What is predicted to make a nanobody bind better to an acyl carrier protein from Streptomyces bohaiensis?

The target here is an acyl carrier protein, one of the small helical proteins that carry growing acyl chains during fatty acid or polyketide synthesis. The chemical problem is a mixed surface. Much of the site is acidic, yet greasy and neutral side chains sit right among the acids, so a binder has to answer both charge and grease, often with neighbouring residues.

Target sequence: MNDQHAAATAGPSEDERAVQDWVLERLAAHLEVPVEQLPEDAVFTEVGLSSIRAVELVTEIEEQYDLELSPVLLYDHPSVLEVARRVTEARRGVAAGADG

Starting nanobody: EVQLVESGGGLVQTGGSLRLSCTASGSVLLFKLIGWYRQVPGTQYELVAGIYNPKLILYEDSVKGRFTISRDNAKNTLYLQMNSLKPEDTGMYYCAGRPRGKRRKSWGQGTQVTVSS

This is the structural model for those sequences.
């Protein structure tokens, strides 16, 4: 990964926003609430998503975007935005091909 | 196309035990997440126990302390030991997971678990 962890800029990119919206909709489905009731950057544990449901959501994301995410994500109490950033980074790596 | 075949379901009284088995036609290590789903008719499938490869084991709250998921890599078999069964555990149990490099989950045929009072 690039050194983008220290980026100070606000807001997700257009690609990240699309992923964020999709993830938020899936999160709402798992919680059985309307998506409009969730914060746009919902933190999974704070909105009541159990650990097993979070793993299930991550695998749905991997299936949707045909990628593999680091299992470390599951230990960091992720938010919708953080997941969207990681998905977007993974997709850019796949689309750009390998440097090595 | 990894195939999954469940067995071990049946009728048991409240407080009883069952051991479900799921044999894969390939290595169970090919799944990033593999686990046991249950369905009560008319509801969504619920992941009740899962192994997130290689070592993270997860349970739905309602089964913690009663169910134990495990695998035998040499036999390519996933197990669910179900103890202290309750009538609300009744349902069709499926072994399922998404093999690495595949978009869709592989599902077994299901095995019925019925817990009588």
């Amino acid at each position: 990964m690039n050194d983008q962890h220290a980026a100070a800029t606000a807001g997700p990119s257009e690609d990240e926003r699309a992923v964020q919206d999709w993830v938020l909709e899936r999160l709402a489905a798992h919680l059985e609430v309307p998506v409009e009731q969730l914060p746009e950057d919902a933190v999974f544990t704070e909105v009541g998503l159990s650990s097993i449901r979070a793993v299930e959501l991550v695998t749905e994301i991997e299936e949707q975007y045909d990628l593999e995410l680091s299992p470390v994500l599951l230990y960091d109490h992720p938010s919708v935005l953080e997941v969207a950033r990681r998905v977007t980074e993974a997709r850019r790596g796949v689309a750009a091909g390998a440097d090595g | 196309e990894v195939q999954l075949v469940e067995s071990g379901g049946g009728l048991v009284q409240t407080g009883g035990s069952l051991r479900l088995s799921c044999t894969a036609s390939g290595s169970v290590l090919l799944f990033k997440l593999i686990g046991w789903y249950r369905q009560v008719p008319g509801t969504q499938y619920e992941l009740v126990a899962g192994i997130y490869n290689p070592k993270l084991i997860l349970y739905e709250d309602s089964v913690k302390g009663r169910f134990t998921i495990s695998r035998d890599n040499a036999k390519n078999t996933l197990y669910l030991q179900m103890n202290s069964l309750k009538p609300e555990d009744t349902g069709m149990y499926y072994c399922a997971g998404r093999p690495r490099g595949k978009r869709r989950k592989s599902w077994g045929q299901g095995t019925q678990v019925t817990v009588s009072s």

Residues are numbered sequentially along each chain, not by an antibody scheme. On the target, the acids are mainly E56, E60, E62, E63, D66 and E68, the greasier part includes I52, V55, P71 and L74, and R53 is a basic exception. In the starting binder, K32, R98 and R100 make salt bridges to target acids, E46 and E60 pair with target R53, and L33, L47, Y52 and L58 cover the greasy part. The structures and the outcomes below are all computed, so treat them as plausible predictions that nobody has tested. Each design changes one or two residues of the current lead, which at first is the starting nanobody.

The first design, L56I + R98V, is worth a look, because it is predicted to impair binding to the target. In the lead, L56 in CDR2 packs against target Y75, while R98 in CDR3 lies along target E62 and E63 and forms a salt bridge with E62. The model can't place either new side chain reliably. Valine has no charge to offer an acid, which probably hurts, but the two mutations aren't separated. The starting nanobody stays the lead.

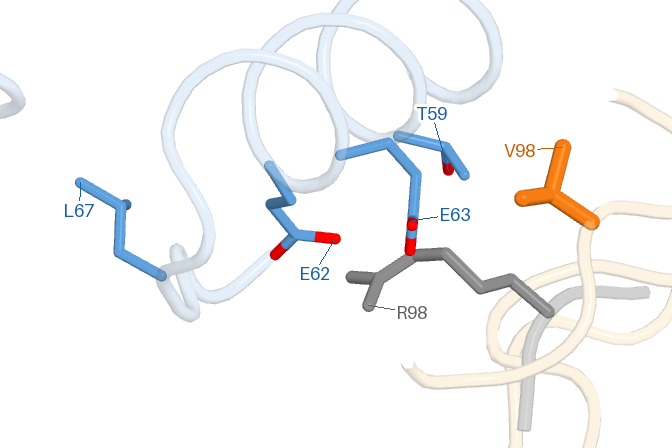
Close-up of R98V, with the old side chain gray, the new one orange and the target's T59, E62, E63 and L67 blue. Only one of the repeated predictions is pictured each time, with dashes for its possible hydrogen bonds; the text counts only contacts that most of the models share.

It is through G50E + L56I that the binder is modified next, and its predicted affinity for the target falls. G50, in CDR2, makes only slight contact with target I52, and L56 again starts out against target Y75. Neither replacement gets a trustworthy position in the model. Glycine has no side chain, so a long one at 50 may simply lack room, though L56I could share the blame. The lead is unchanged.

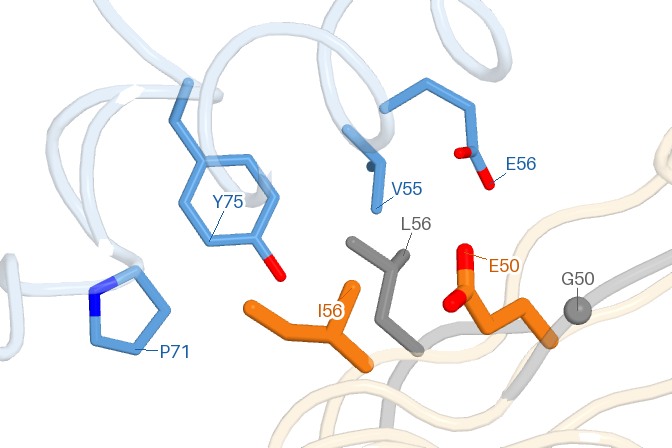
Close-up of L56I and G50E, with the target's V55, E56, P71 and Y75.

As for G50K + L56I, the binder ends up with worse predicted binding. This has the same partner mutation as the previous design but the opposite charge at position 50, and again the model gives no dependable placement for either residue. Since glutamate and lysine both lose here, size at position 50 looks like a better guess than charge. L56I is present both times, however, so that stays an inference. The lead is still the starting nanobody.

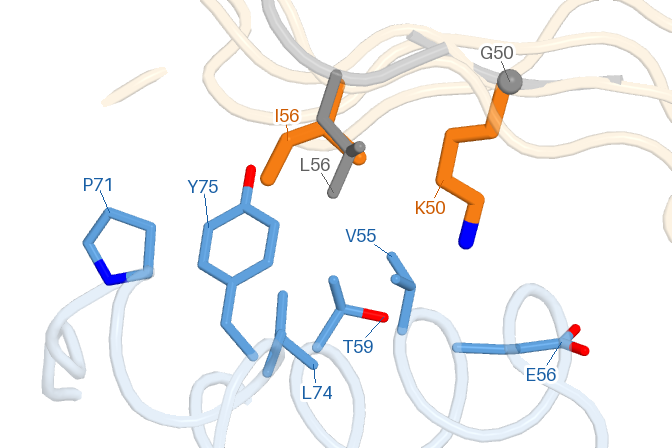
Close-up of L56I and G50K, laid onto the earlier design's pose, with the target's V55, E56, T59, P71, L74 and Y75.

R98K + K105R is worth a look, because it is predicted to improve binding to the target by a large margin. Both positions are in CDR3 and both stay positively charged. K98 keeps the salt bridge to target E62, without the broader packing R98 had. The bigger change is at 105: the lysine hardly reaches target E63, whereas R105 forms salt bridges with target E56 and E63, packs against T59 and E63, and hydrogen-bonds to E63 through its own backbone. Elsewhere, K32 gains packing on target P71 and Y37 gains contact with E56, while E46 loses R53 and L56 loses Y75. A positive charge that reaches two acids probably helps, but the pair is only tested together. Both mutations are carried forward.

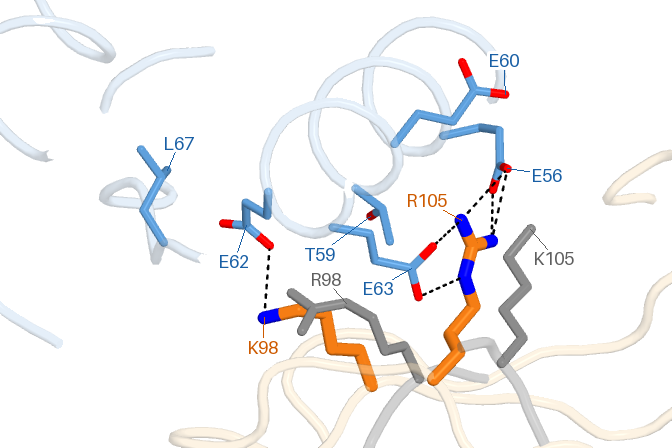
Close-up of R98K and K105R, with the target's E56, T59, E60, E62, E63 and L67.

It is through Y52R that the binder is modified next, and its predicted affinity for the target falls sharply. In the lead, Y52 in CDR2 packs against target V55, P71 and L74. R52 keeps L74 and gains a salt bridge with target E62, but gives up V55 and P71. Nearby, K32 also loses its hydrogen bond to the backbone of target L69 and its packing on P71. This is a single mutation, so the loss belongs to it: an extra charge pair doesn't seem to repay the lost greasy contact. The lead stays as it was.

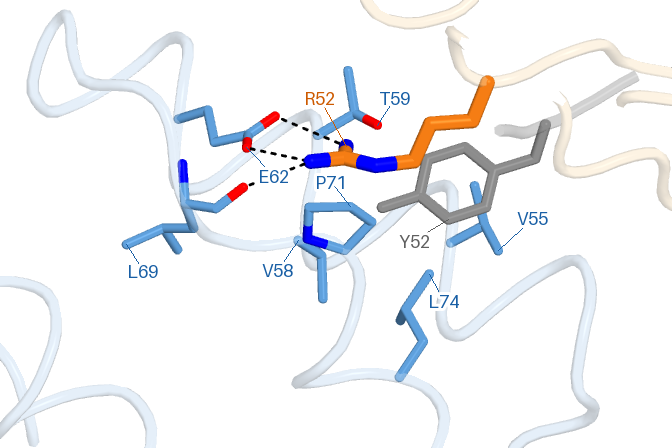
Close-up of Y52R, with the target's V55, V58, T59, E62, L69, P71 and L74.

As for K32A + R103N, the binder ends up with far worse predicted binding. K32, in CDR1, starts with a salt bridge to target E62, a hydrogen bond to the backbone of L69 and packing on P71; A32 has no steady contact with the target at all. N103 actually does more than R103 did, adding hydrogen bonds to target D66 and packing on L67. Those gains don't rescue the design, so losing the lysine's charge and reach is the likelier problem, though the two weren't tried apart. The lead is kept.

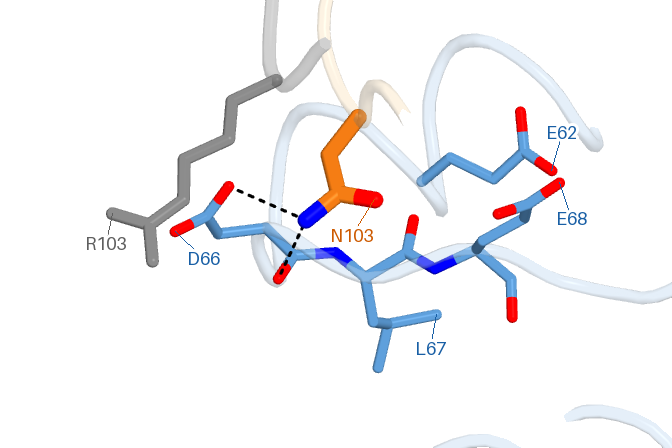
Close-up of R103N, with the target's E62, D66, L67 and E68.

Y52H + Y59D is worth a look, because it is predicted to impair binding to the target severely. H52 still packs on target V55 and L74 but loses P71. Position 59, also in CDR2, grazes target I52 both before and after. L33 loses its contact with target T59 as well. Histidine is smaller and more polar than tyrosine, which may suit this greasy patch less, but Y59D also puts a negative charge into the binder, and this design can't tell the two effects apart. The lead doesn't change.

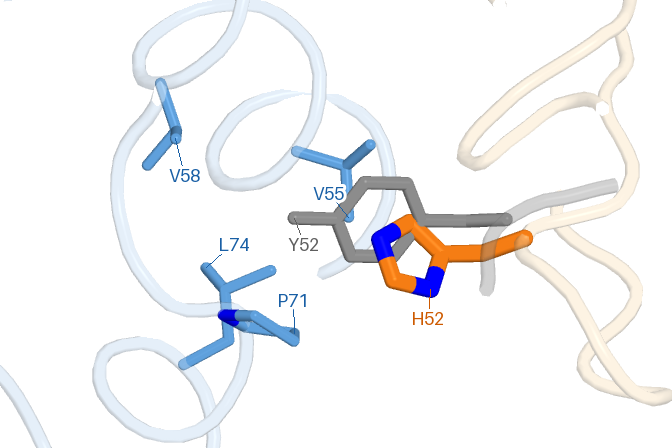
Close-up of Y52H, with the target's V55, V58, P71 and L74.

It is through K32L + L58W that the binder is modified next, and its predicted affinity for the target drops a long way. K32 brings its charge to target E62 and also reaches L69 and P71, while L58 in CDR2 packs on target S51, I52 and V55. With both replaced, the model no longer commits to a position for either. Leucine can't pair with an acid, and tryptophan is much bulkier than the leucine it replaces; either could be the cause. Neither mutation is kept.

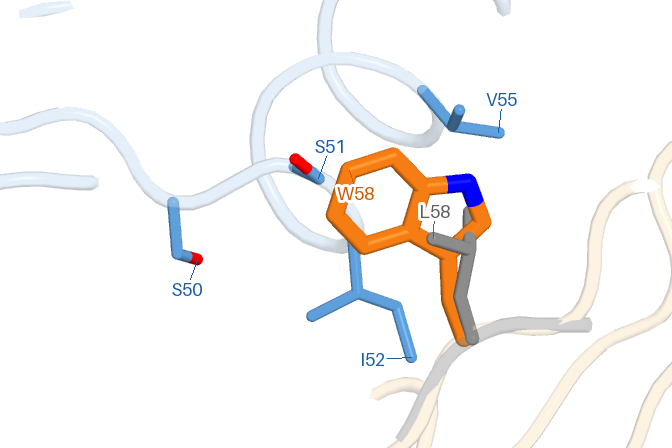
Close-up of L58W, laid onto the earlier design's pose, with the target's S50, S51, I52 and V55.

As for V28I + P54N, the binder ends up with better predicted binding. V28 is in CDR1 and P54 in CDR2, and neither position touches the target steadily before or after the change. The contacts therefore don't explain the gain, and the pair doesn't show which mutation matters. Both are carried forward, joining R98K and K105R in the new lead.

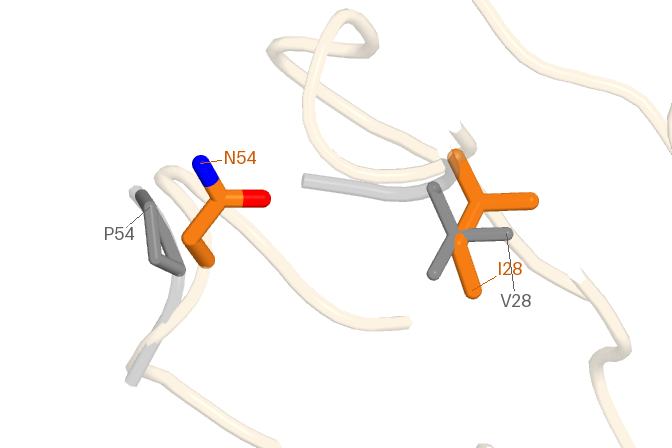
Close-up of V28I and P54N, with no target residue close enough to be drawn.

Y52H is worth a look on its own, because without Y59D it is still predicted to impair binding to the target severely. Y52 in the lead has the same three partners as before, target V55, P71 and L74, and this time the model finds no reliable position for the histidine. So this mutation is enough to do the damage by itself, which fits the idea that a smaller, more polar ring is a poor substitute here. Y52 stays.

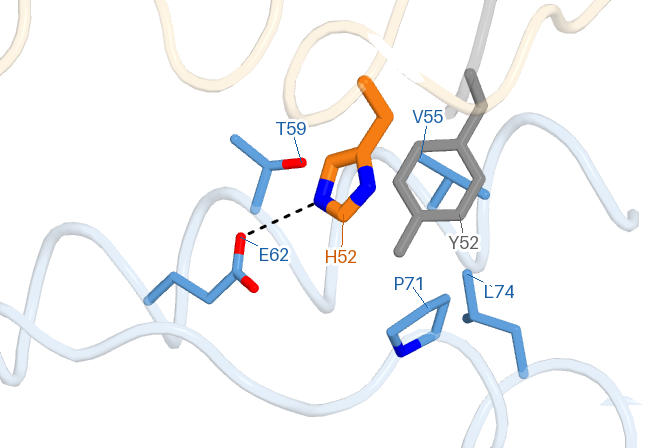
Close-up of Y52H, with the target's V55, T59, E62, P71 and L74.

It is through Y52N that the binder is modified next, and its predicted affinity for the target again falls sharply. Tyrosine's packing on target V55, P71 and L74 is replaced by a side chain the model can't settle. Asparagine is small and polar with no ring, so it probably has little to give those greasy partners. The lead is unchanged.

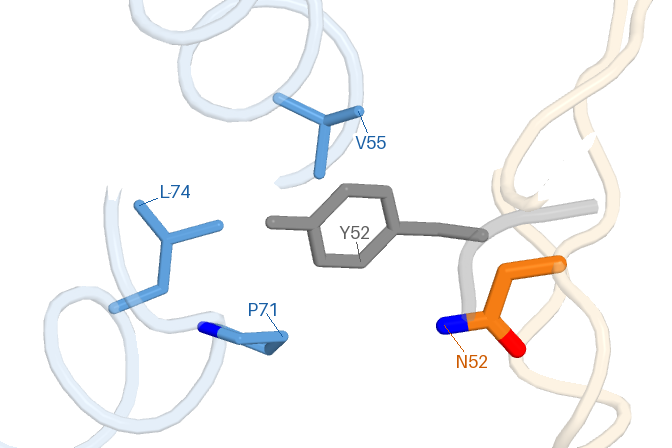
Close-up of Y52N, laid onto the earlier design's pose, with the target's V55, P71 and L74.

As for L58Y + R105Y, the binder ends up with far worse predicted binding. L58 starts on target S51, I52 and V55; R105 holds target E56 and E63 by salt bridges, and also packs on T59. Neither tyrosine has a dependable placement. The lost positive charge at 105 is a reasonable suspect, since tyrosine can't replace a salt bridge, but L58Y may contribute too. Both original residues remain.

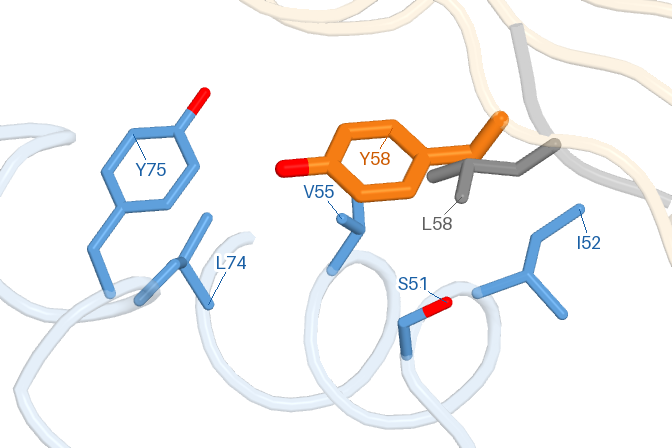
Close-up of L58Y, with the target's S51, I52, V55, L74 and Y75.

R100F is worth a look, because it is predicted to improve binding to the target. Position 100 is in CDR3, and in the current lead R100 has only slight contact with target E68; F100 has much the same. Around it, K102 starts packing on target D66 and L67, while K98 loses its salt bridge to E62, R103 its contact with D66, and R105 its packing on T59. That is a mixed balance and doesn't really account for the gain. As a single mutation, though, R100F gets the credit, and it is carried forward.

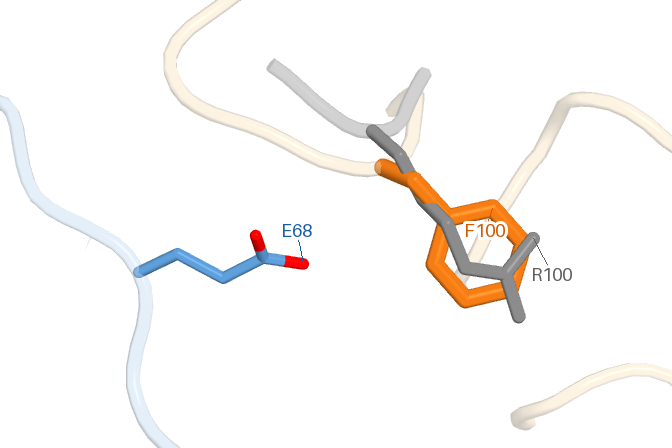
Close-up of R100F, with the target's E68.

It is through Y52L + G101S that the binder is modified next, and its predicted affinity for the target falls. L52 keeps target V55 but loses P71 and L74. G101, in CDR3, has a backbone hydrogen bond to target E68, and S101 makes no steady contact. K32 loses its salt bridge to E68 and its packing on P71, against small gains by Q44 at target R26 and L47 at E56. Leucine is greasy but lacks tyrosine's ring, which may be why it covers less; the share due to G101S is unknown. The lead stays.

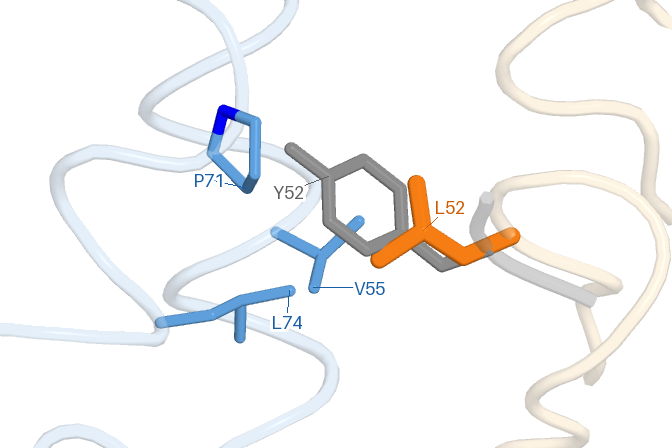
Close-up of Y52L, with the target's V55, P71 and L74.

As for K32Y + R105N, the binder ends up with far worse predicted binding. In the lead, K32 now bridges to both target E62 and E68, and R105 to E56 and E63. The design removes both positive charges, and neither new residue is placed with any certainty. Losing that much charge facing acids is the likely reason, though it can't be divided between the two positions. Neither mutation is kept.

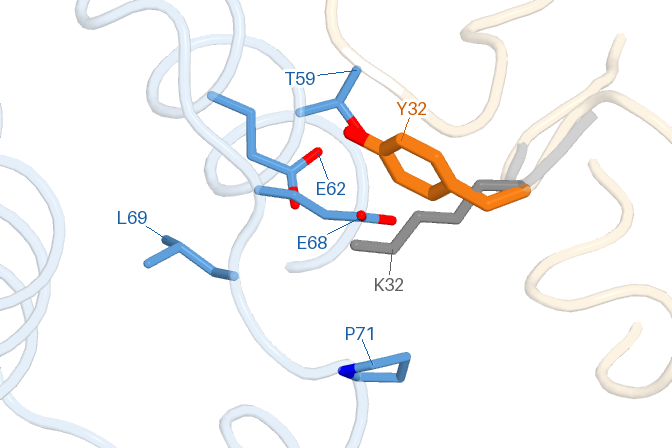
Close-up of K32Y, laid onto the earlier design's pose, with the target's T59, E62, E68, L69 and P71.

Y52L + F100Y is worth a look, because it is predicted to impair binding to the target. L52 once more holds target V55 and loses P71 and L74. Y100 grazes target E68 just as F100 does. K98 regains a salt bridge with E62, but N53 loses P71 and L58 loses S51. The reduced greasy contact at 52 is the plainest candidate, with F100Y's part left open. The lead is unchanged.

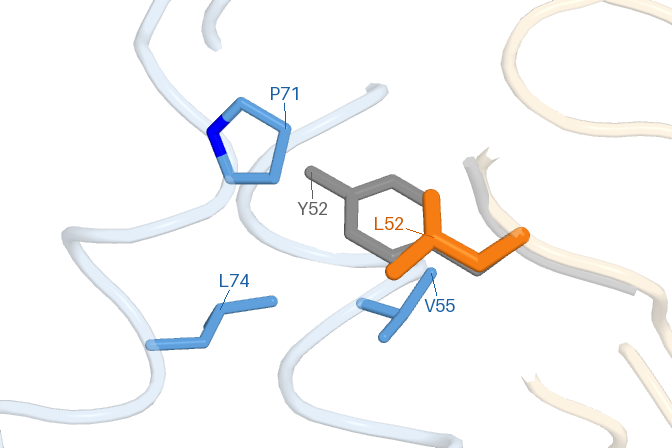
Close-up of Y52L, with the target's V55, P71 and L74.

It is through L33E + G101N that the binder is modified next, and its predicted affinity for the target falls steeply. L33, in CDR1, packs on target V55 and T59, and G101 reaches target E68 through its backbone. The model is unsure where either replacement goes. A negative charge beside a greasy valine, on a surface already rich in acids, is a likely cause, but G101N may add to it. Both original residues stay.

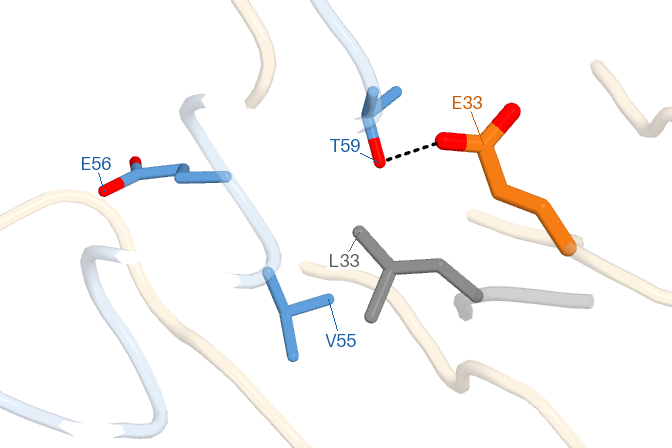
Close-up of L33E, with the target's V55, E56 and T59.

As for N53L + K98V, the binder ends up with far worse predicted binding. L53, in CDR2, packs on target P71 just as N53 did. V98 keeps target T59 but loses E63, and K32 loses its salt bridge to E68, its hydrogen bond to the L69 backbone and its packing on P71. R103 regains D66. Swapping lysine for an uncharged side chain near acids probably hurts, though N53L can't be cleared. The lead is not replaced.

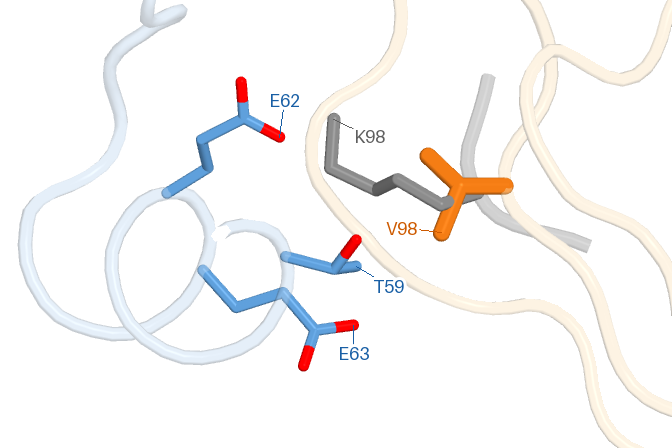
Close-up of K98V, with the target's T59, E62 and E63.

The best design overall is therefore the one that R100F produced, carrying V28I, P54N, R98K, R100F and K105R. It is predicted to bind far better than the starting nanobody, and the model is confident about its interface.

Final nanobody: EVQLVESGGGLVQTGGSLRLSCTASGSILLFKLIGWYRQVPGTQYELVAGIYNNKLILYEDSVKGRFTISRDNAKNTLYLQMNSLKPEDTGMYYCAGKPFGKRRRSWGQGTQVTVSS

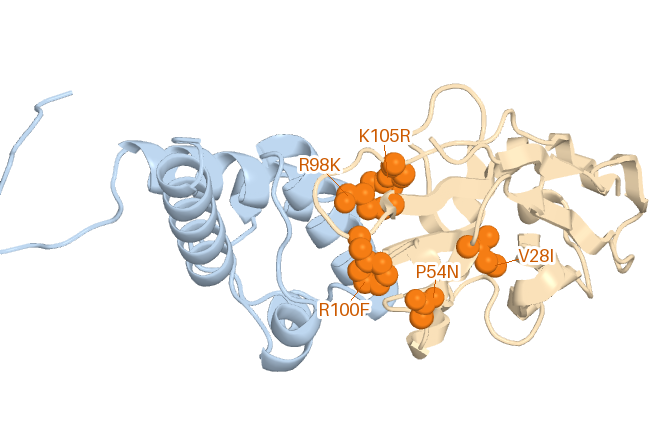
The whole final complex, with the target pale blue, the binder pale orange and the side chains that differ from the start shown as orange spheres.

So what does this target want from a binder? The predictions favor positive charge for the acids and a compact greasy surface beside them. The clearest position is 52, which favors tyrosine against target V55, P71 and L74: arginine, histidine and asparagine are each predicted to lose badly on their own, and leucine loses in both of its pairs. Positions 33 and 58 appear to want leucine, on target V55 and its neighbours, since glutamate at 33 and tryptophan or tyrosine at 58 all appear in losing designs, though always with a second mutation.

For charge, the predictions favor keeping lysine at 32, where it serves target E62, E68 and the L69 backbone, and arginine at 105, where it serves E56 and E63. Every uncharged replacement at either position comes in a design that is predicted to be far worse, again always in pairs. Position 98 also seems to want a positive charge: lysine is part of the largest gain, and valine is in two losing designs. At 100, phenylalanine is predicted to beat arginine on its own, so more positive charge isn't always better.

The predictions also favor leaving the glycines at 50 and 101 alone, because every design that replaces one is ranked worse, even if a partner mutation may be to blame. V28I + P54N is a reminder that residues away from the interface can matter for reasons the contacts don't show. Above all, the predictions speak against trading tyrosine's greasy contact at 52 for one more salt bridge, and against giving up the positive charges that face the acids.